Client: The target is thioredoxin from a Mycenaceae fungus, a small protein that reduces disulfide bonds in other proteins. The binder is a 91-residue minibinder. These are the starting sequences.
Target, thioredoxin: MPVTPITDFKHFYQVINSDTPVVIDFWAPWCMPCKVISPIFEKFSDQEENAGLGFYKVDTEANEQAMEEAAVRVMPTFMVFHKGNKLDETAGAYPSKLADMIKKHAPAAPTDSEKVDGV
Starting binder: DKEKKLIKKGIKLMKFVKLNLKRFRKFFLENIASKKDIIKSLEDFGRHQLKRLEKKLKGNEKLFKIFKKKLFKMVKFYLKLILKQAEKLNQ

Backbone model:
């Protein structure tokens, strides 16, 4: 699924309180490292194993209140939220660290073993 | 008082600036980038932080000028440092 831009603070508040866990890319237009890792974040959002995780991005120049509320200090920063709680974060343009965090928090797919009892 | 509150805002912004300039330095040590891209990146950063400084210190031109000078000094220092590093890595 494509990465969804968060357009204002109200939208940010709704997203972090989602019943689905979400990962947010906090970026800025001046941030070269952000430009390098952003396509990789988009690729993770399209992977089937990550379909249970919502993928969002915040332009911190356009939504400074969301940046301040999340206490973002460096760009890029990626944070995982679920039901209003910050579960994890990683800072910097490091694809393997980002991949590890996404894998850790993506919901597991249903197992085929749950189908067997009905026979 | 009001002036102490504005000084705290300026100091907080300078800490943000320094931390992100250190991150730029680390990034450009770990990733090959052209001189042109390094210059553009730090200039874009400096321009955006100047706008934030102006907004946060609105109403006190003296403090704004002091922190503006600190901001440009810091950006110039890191730009020279990063360009020198990039030249060494490309030799």
């Amino acid at each position: 699924m494509p990465v969804t831009p968060i357009t204002d603070f109200k939208h940010f508040y709704q997203v972090i309180n989602s019943d689905t866990p979400v990962v947010i890319d906090f970026w800025a237009p001046w941030c070269m490292p952000c430009k390098v890792i952003s396509p990789i974040f988009e690729k993770f959002s399209d992977q089937e194993e990550n379909a249970g995780l919502g993928f969002y991005k915040v332009d911190t120049e356009a939504n400074e209140q969301a940046m301040e509320e999340a206490a973002v200090r460096v760009m890029p920063t990626f944070m995982v939220f679920h039901k209003g709680n910050k579960l994890d974060e990683t800072a910097g343009a490091y694809p393997s660290k980002l991949a590890d965090m996404i894998k850790k928090h993506a919901p597991a797919a249903p197992t085929d073993s749950e189908k067997v009892d009905g026979v | 008082d009001k002036e102490k509150k504005l000084i705290k805002k300026g100091i907080k912004l300078m800490k943000f600036v320094k931390l992100n300039l250190k991150r730029f330095r680390k990034f450009f040590l770990e990733n090959i980038a052209s001189k042109k891209d390094i210059i553009k990146s730090l200039e874009d950063f400096g321009r955006h932080q100047l706008k934030r400084l102006e907004k946060k210190l609105k109403g006190n031109e003296k403090l704004f000028k002091i922190f503006k000078k600190k901001l440009f000094k810091m950006v110039k220092f890191y730009l020279k440092l990063i360009l020198k590093q990039a030249e060494k890595l490309n030799q």
What does the site look like?

Consultant: It is a greasy patch centred on the target's W30, with P29, M32, P33, V36, M67, V74 and M75 around it, plus the G92-A93-Y94 loop. Charge is mixed in: acids E61, E64 and E68, bases K35 and R73. The binder covers it with helix 1 and helix 2. Everything here, structures and binding outcomes alike, is computed; nothing has been measured.

Client: The first design makes one edit in helix 1, F27M. In the template, F27 lies against the target's M32, P33 and V36. What happens?

Consultant: It is a far poorer predicted binder, so the template keeps F27. M27 still meets P33 but trades M32 and V36 for G92 and A93. The likely reason is that the flexible methionine fills this greasy spot less well than the aromatic ring.

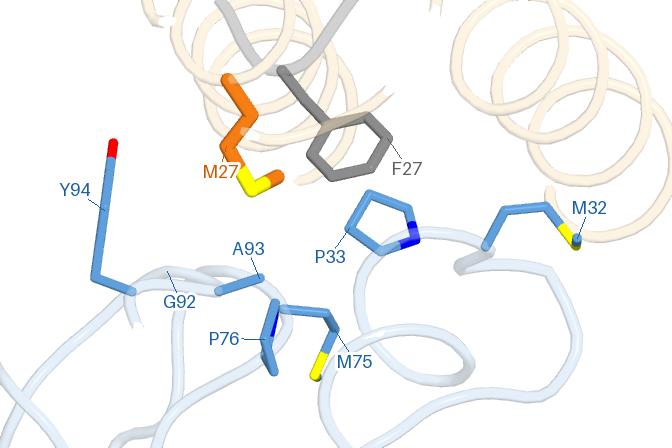
The binder edit F27M beside target residues M32, P33, G92 and A93, with the old side chain gray, the new one orange and the target's residues blue. Only one of the repeated predictions is pictured each time, with dashes for its possible hydrogen bonds; some don't hold up in repeat predictions, and the text doesn't count them.

Client: Next come two helix 1 edits together, N20R and F24K. N20 touches the target's W30 and V74 and hydrogen-bonds to the backbone of R73 and M75; F24 sits on W30 and P33.

Consultant: This design falls far behind in the prediction, and the template stands. The model finds no binding pose it can trust, so there are no new contacts to read. Two added positive charges, one replacing a greasy ring, plausibly suit this patch badly, but the edits can't be separated.

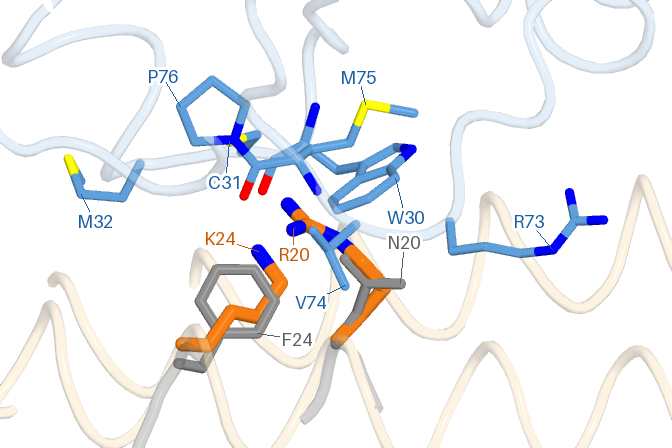
The binder edits N20R and F24K, laid onto the earlier design's pose, near target residues W30, P33, R73, V74 and M75.

Client: Now F16L in helix 1 with D44N in helix 2. F16 covers the target's W30, R73 and M75, while D44 rests against W30.

Consultant: The pair is predicted to bind more weakly, so neither edit is kept. L16 holds on to R73 alone; N44 stays against W30. Leucine's smaller side chain probably covers less of the patch, though D44N may share the blame.

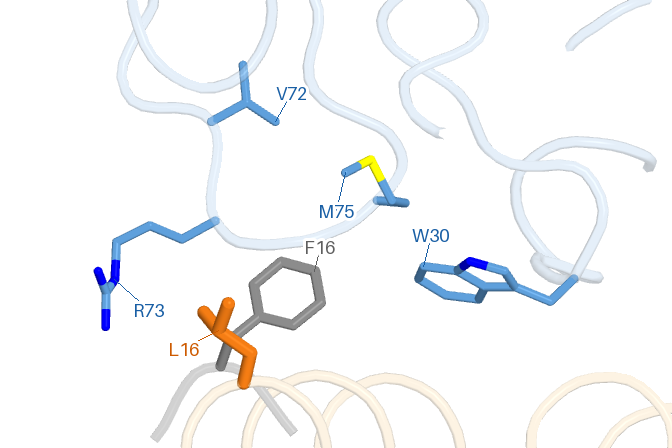
The binder edit F16L beside target residues W30, R73 and M75.

Client: The next design has a single edit in helix 1, L19D. L19 touches only the target's V74.

Consultant: It comes out ahead in the prediction, and D19 joins the template. D19 forms a salt bridge with the target's R73. Opposite charges attract, which likely explains the gain. Nearby, F16 now also reaches M67, R23 reaches A91, and K15 comes close to R73, an unhelpful pairing of like charges.

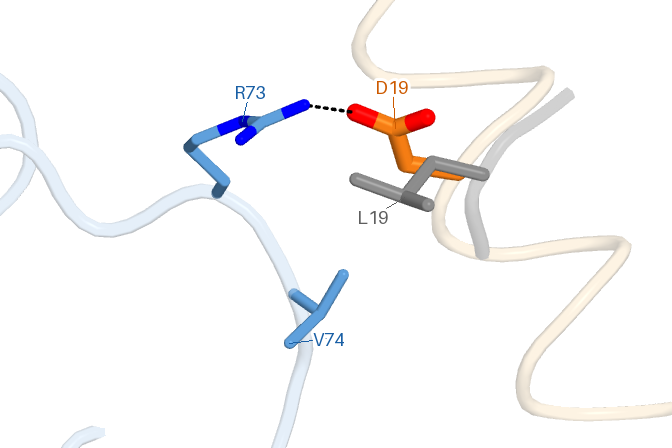
The binder edit L19D beside target residues R73 and V74.

Client: That leads to K15Q with F16H. K15 is the positive charge near the target's R73, and F16 now covers W30, M67, R73 and M75.

Consultant: Predicted binding is much weaker, and both edits are dropped. H16 keeps only a hydrogen bond to the backbone of R73, and Q15 hardly reaches that residue. The likeliest cost is the lost greasy contact of F16, although the two edits arrive together.

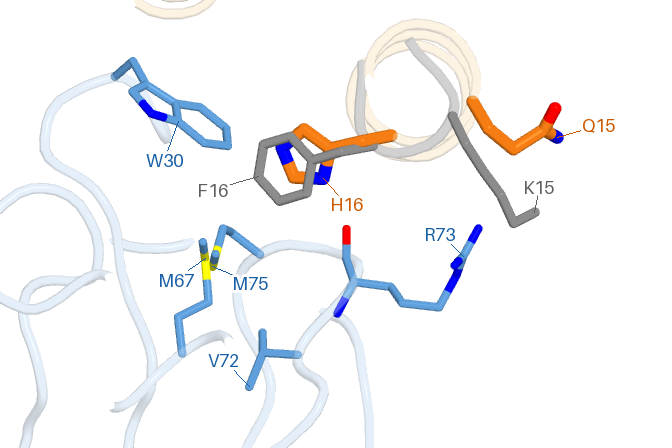
The binder edits K15Q and F16H beside target residues W30, M67, R73 and M75.

Client: In helix 2, Q49W comes alone. Q49 only grazes the target's W30 and E61.

Consultant: This design ranks far lower, so Q49 stays. W49 does lie against W30, but F16 loses M75 and K56 loses its salt bridge with E68. A side chain this bulky may disturb its neighbours more than its own contact repays.

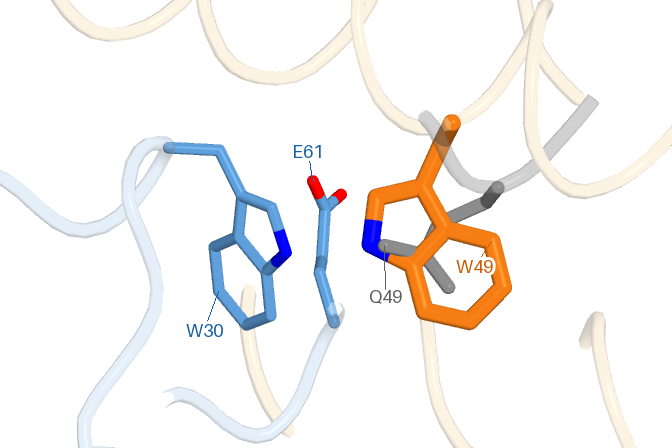
The binder edit Q49W beside target residues W30 and E61.

Client: Then R23E in helix 1 with D37M in helix 2. R23 touches the target's V74 and A91; D37 touches M32.

Consultant: The pair is predicted to bind more tightly, and the template takes both E23 and M37. E23 stays on V74 and gives up A91; M37 stays on M32, while F24 loses C31. Greasy M37 probably matches M32 better than an acid does, but nothing here isolates either edit.

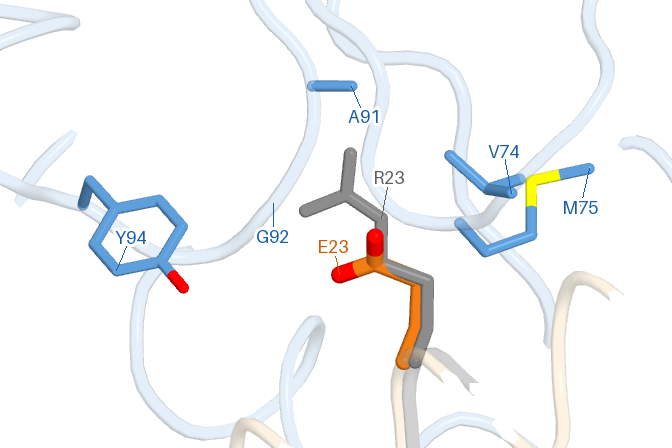
The binder edit R23E beside target residues V74, A91, G92 and Y94.

Client: The next pair is N20W in helix 1 and H48I in helix 2. N20 still has W30, V74 and its backbone hydrogen bonds to R73 and M75; H48 lies on W30.

Consultant: It is a far poorer predicted binder, and the template is unchanged. Again the model offers no reliable pose, so the contacts can't explain the result. Tryptophan is much larger than asparagine and may simply not fit, but H48I comes with it.

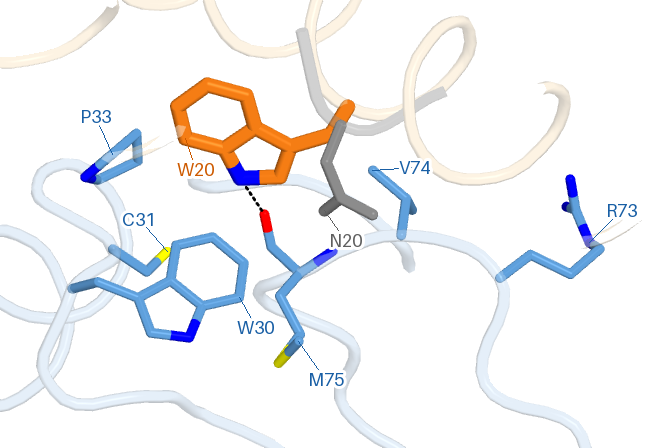
The binder edit N20W, laid onto the earlier design's pose, near target residues W30, R73, V74 and M75.

Client: And H48W by itself, where H48 lies on the target's W30?

Consultant: It comes out level with the template, which keeps H48. W48 touches P29 and E61 as well as W30, yet this wider contact brings no predicted gain, and the contacts don't say why.

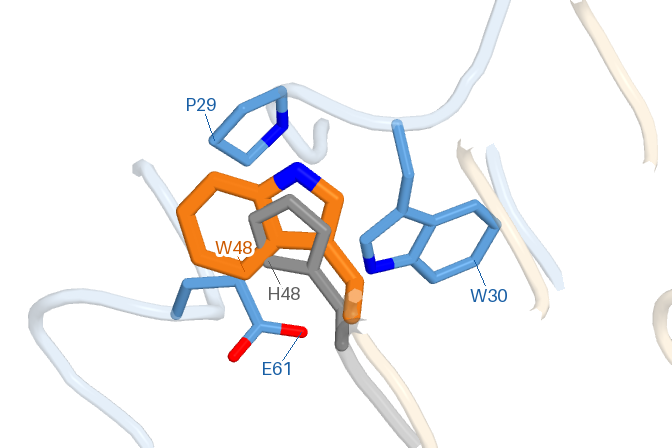
The binder edit H48W beside target residues P29, W30 and E61.

Client: Two helix 2 edits follow, F45L and H48I. Both F45 and H48 rest on the target's W30.

Consultant: The design ranks lower, and both are left out. L45 and I48 still meet W30, I48 adds E61, and F24 regains C31. Since contacts are kept, the loss may lie in their quality: leucine cannot stack on W30 as an aromatic ring can.

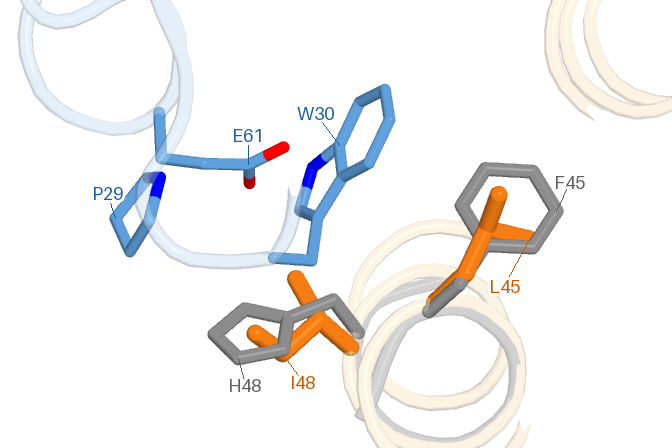
The binder edits F45L and H48I beside target residues W30 and E61.

Client: Next, D19W in helix 1, again with H48I. D19 holds the salt bridge with the target's R73, and H48 lies on W30.

Consultant: Predicted binding drops sharply, so D19 and H48 remain. W19 leans on R73 and I48 on W30, but the salt bridge is gone. Losing that charge pairing is the simplest reading, with H48I as a possible contributor.

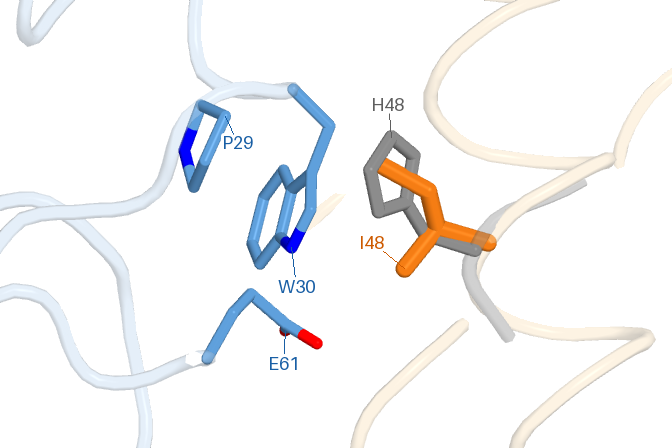
The binder edit H48I beside target residues P29, W30 and E61.

Client: Now H48G and R52Q, both in helix 2. H48 lies on W30, and R52 makes salt bridges with the target's E61 and E64.

Consultant: There is no real change in the prediction, and neither edit is adopted. G48 has almost no contact left, and Q52 keeps a hydrogen bond to E64. K55 picks up a salt bridge with E64 as K56 loses its own, S41 gains M32, and N20 loses W30. That swap between lysines may offset the loss.

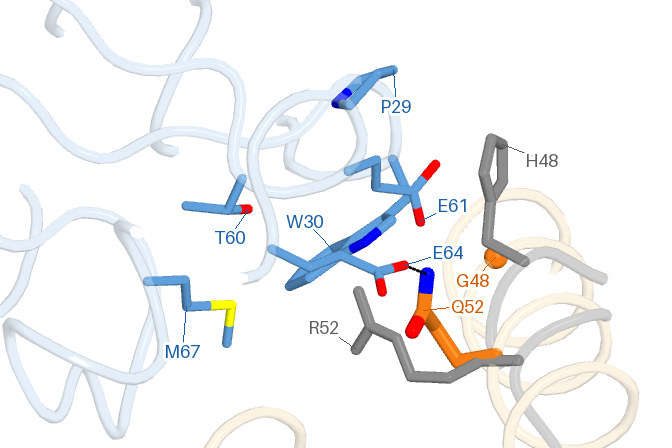
The binder edits H48G and R52Q beside target residues W30, E61 and E64.

Client: Helix 1 then gets K15Y and F24Y. K15 has no steady contact in the current template; F24 covers the target's W30 and P33.

Consultant: The design is predicted to bind about as well as the template, which stays put. Y24 keeps both contacts and adds a hydrogen bond to the backbone of W30; Y15 finds no steady partner. E23 gains G92 and Y94, while N20 loses W30. Tyrosine keeps the aromatic ring, which probably explains why it is tolerated.

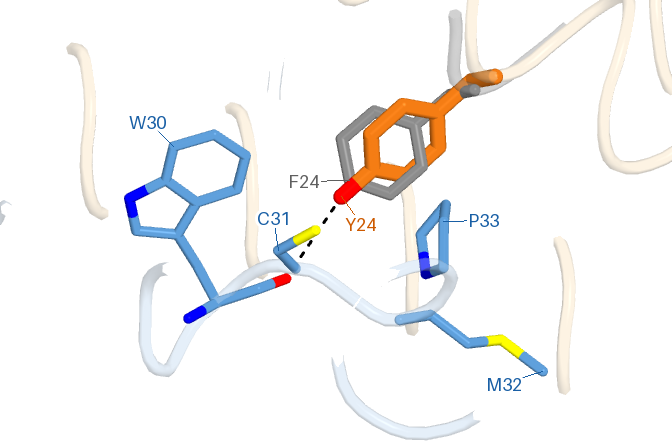
The binder edit F24Y beside target residues W30 and P33.

Client: Back to helix 2 for D44K with R52W. D44 touches W30; R52 has its salt bridges with the target's E61 and E64.

Consultant: This pair comes out ahead, and the template now carries K44 and W52. K44 stays on W30 and hydrogen-bonds to the backbone of P29, despite sitting near the like charge of K35. W52 keeps a hydrogen bond to E64, and H48 gains one to E61. The new polar contacts may outweigh the lost salt bridges, but the edits can't be credited separately.

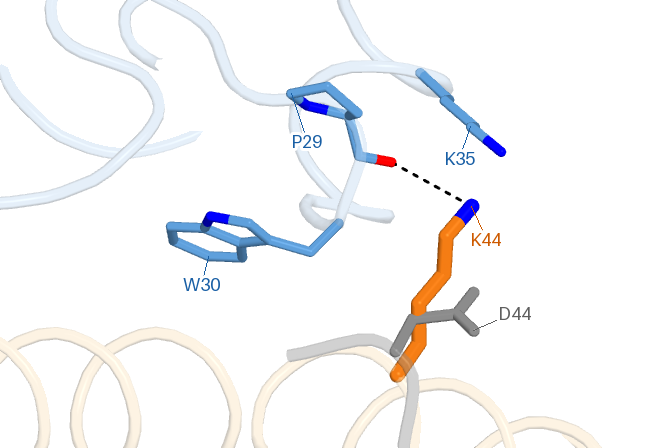
The binder edit D44K beside target residues P29, W30 and K35.

Client: The next design joins F27Y in helix 1 to F45R in helix 2. F27 now covers the target's P33, V36 and A93; F45 lies on W30.

Consultant: It falls far behind, and both phenylalanines stay. Y27 swaps V36 for M32, and R45 still touches W30. Around them, though, F24 loses W30 and K44 loses both P29 and W30, outweighing small gains by E30, H48 and W52. A charged side chain in place of F45's ring is a likely culprit, not a proven one.

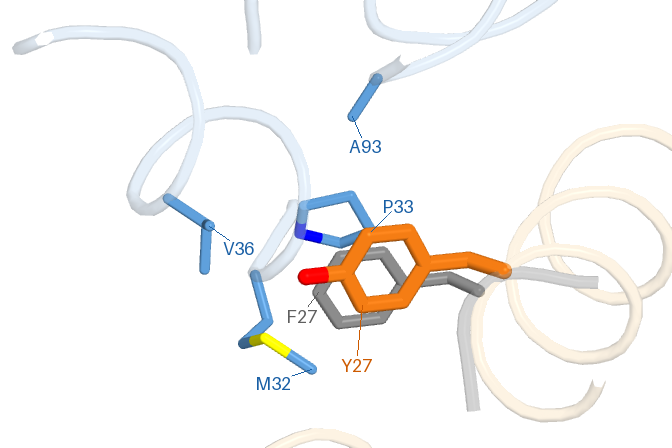
The binder edit F27Y beside target residues M32, P33, V36 and A93.

Client: K15Q returns, this time with F16D. K15 is again near the target's R73, and F16 covers W30, M67, R73 and M75.

Consultant: Predicted binding is far weaker, and the template is unchanged. D16 does form a salt bridge with R73, but the contacts with W30, M67 and M75 vanish. N20 also loses V74, and E30 its hydrogen bond to Y94. One charge pair probably can't replace that much greasy contact, though K15Q is present too.

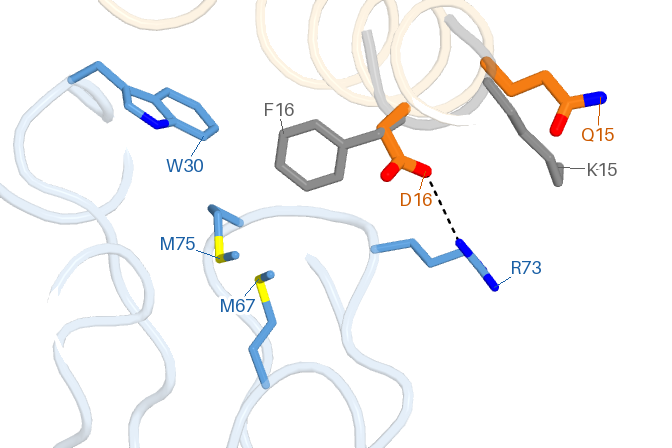
The binder edits K15Q and F16D beside target residues W30, M67, R73 and M75.

Client: What about A33V, in the loop, with E43K in helix 2? Neither old residue has a steady contact with the target.

Consultant: The result is a tie, and neither edit enters the template. V33 reaches the target's M32, while K43 still touches nothing steadily. One small added contact at the edge is probably worth little.

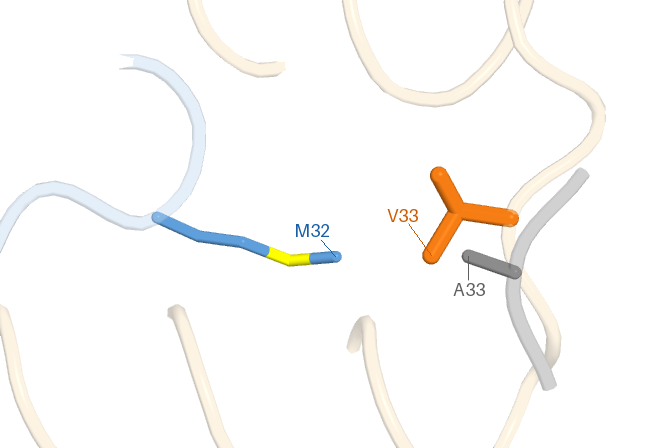
The binder edit A33V beside target residue M32.

Client: And E23D in helix 1 with F45A in helix 2? E23 touches the target's V74, and F45 lies on W30.

Consultant: The pair ranks far lower and is not kept. The model has no pose it can rely on, so no contacts explain the result. Alanine removes the whole ring facing W30, a plausible cause, but E23D can't be cleared.

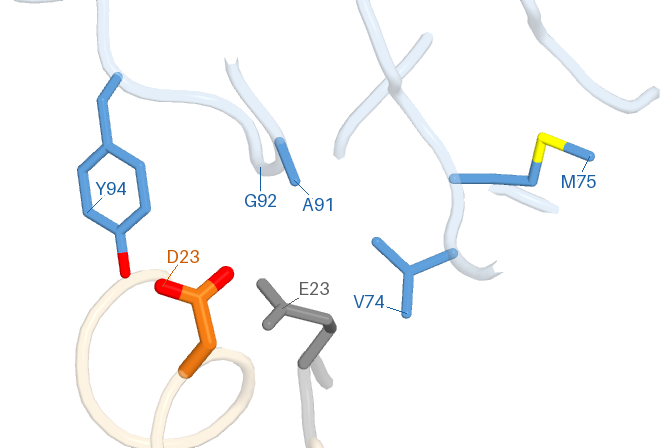
The binder edit E23D, laid onto the earlier design's pose, near target residues V74, A91, G92 and Y94.

Client: So which design ends up best?

Consultant: The template with L19D, R23E, D37M, D44K and R52W. It is predicted to bind far more tightly than the starting design.
Best design: DKEKKLIKKGIKLMKFVKDNLKEFRKFFLENIASKKMIIKSLEKFGRHQLKWLEKKLKGNEKLFKIFKKKLFKMVKFYLKLILKQAEKLNQ

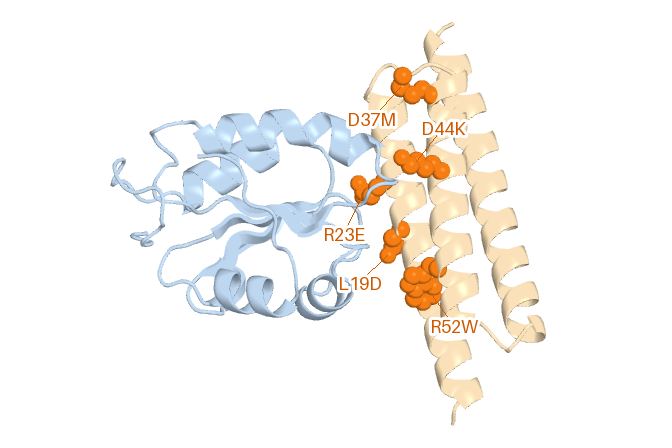
The whole complex, with the target pale blue, the binder pale orange and the side chains that differ from the start shown as orange spheres.

Client: What does this target want from a binder?

Consultant: The predictions favor large greasy side chains around W30, above all phenylalanine at binder positions 16, 27 and 45. F27M loses badly on its own; every replacement tried at 16 and 45 also loses, though always with a partner edit. At 24, an aromatic ring seems to suffice, since tyrosine holds level.

Opposite the target's R73, they favor an acid at position 19, the clearest single gain. That acid should add to the greasy contacts, not replace them: F16D makes the same kind of salt bridge and its design still fails. N20 looks worth keeping for its backbone hydrogen bonds, as both designs that replace it collapse, again in pairs.

In helix 2, M37 near M32, K44 near P29 and W52 near E64 belong to winning pairs, as does E23 in helix 1, so their individual worth is unsettled. Position 48 is forgiving: tryptophan alone changes nothing, and glycine is tolerated alongside R52Q. Isoleucine there appears only in losing pairs, so it remains unjudged.

What to avoid, on these predictions, is trimming or charging the rings that cover W30, or forcing bulk in at position 49. A new contact is not a gain if its neighbours lose theirs.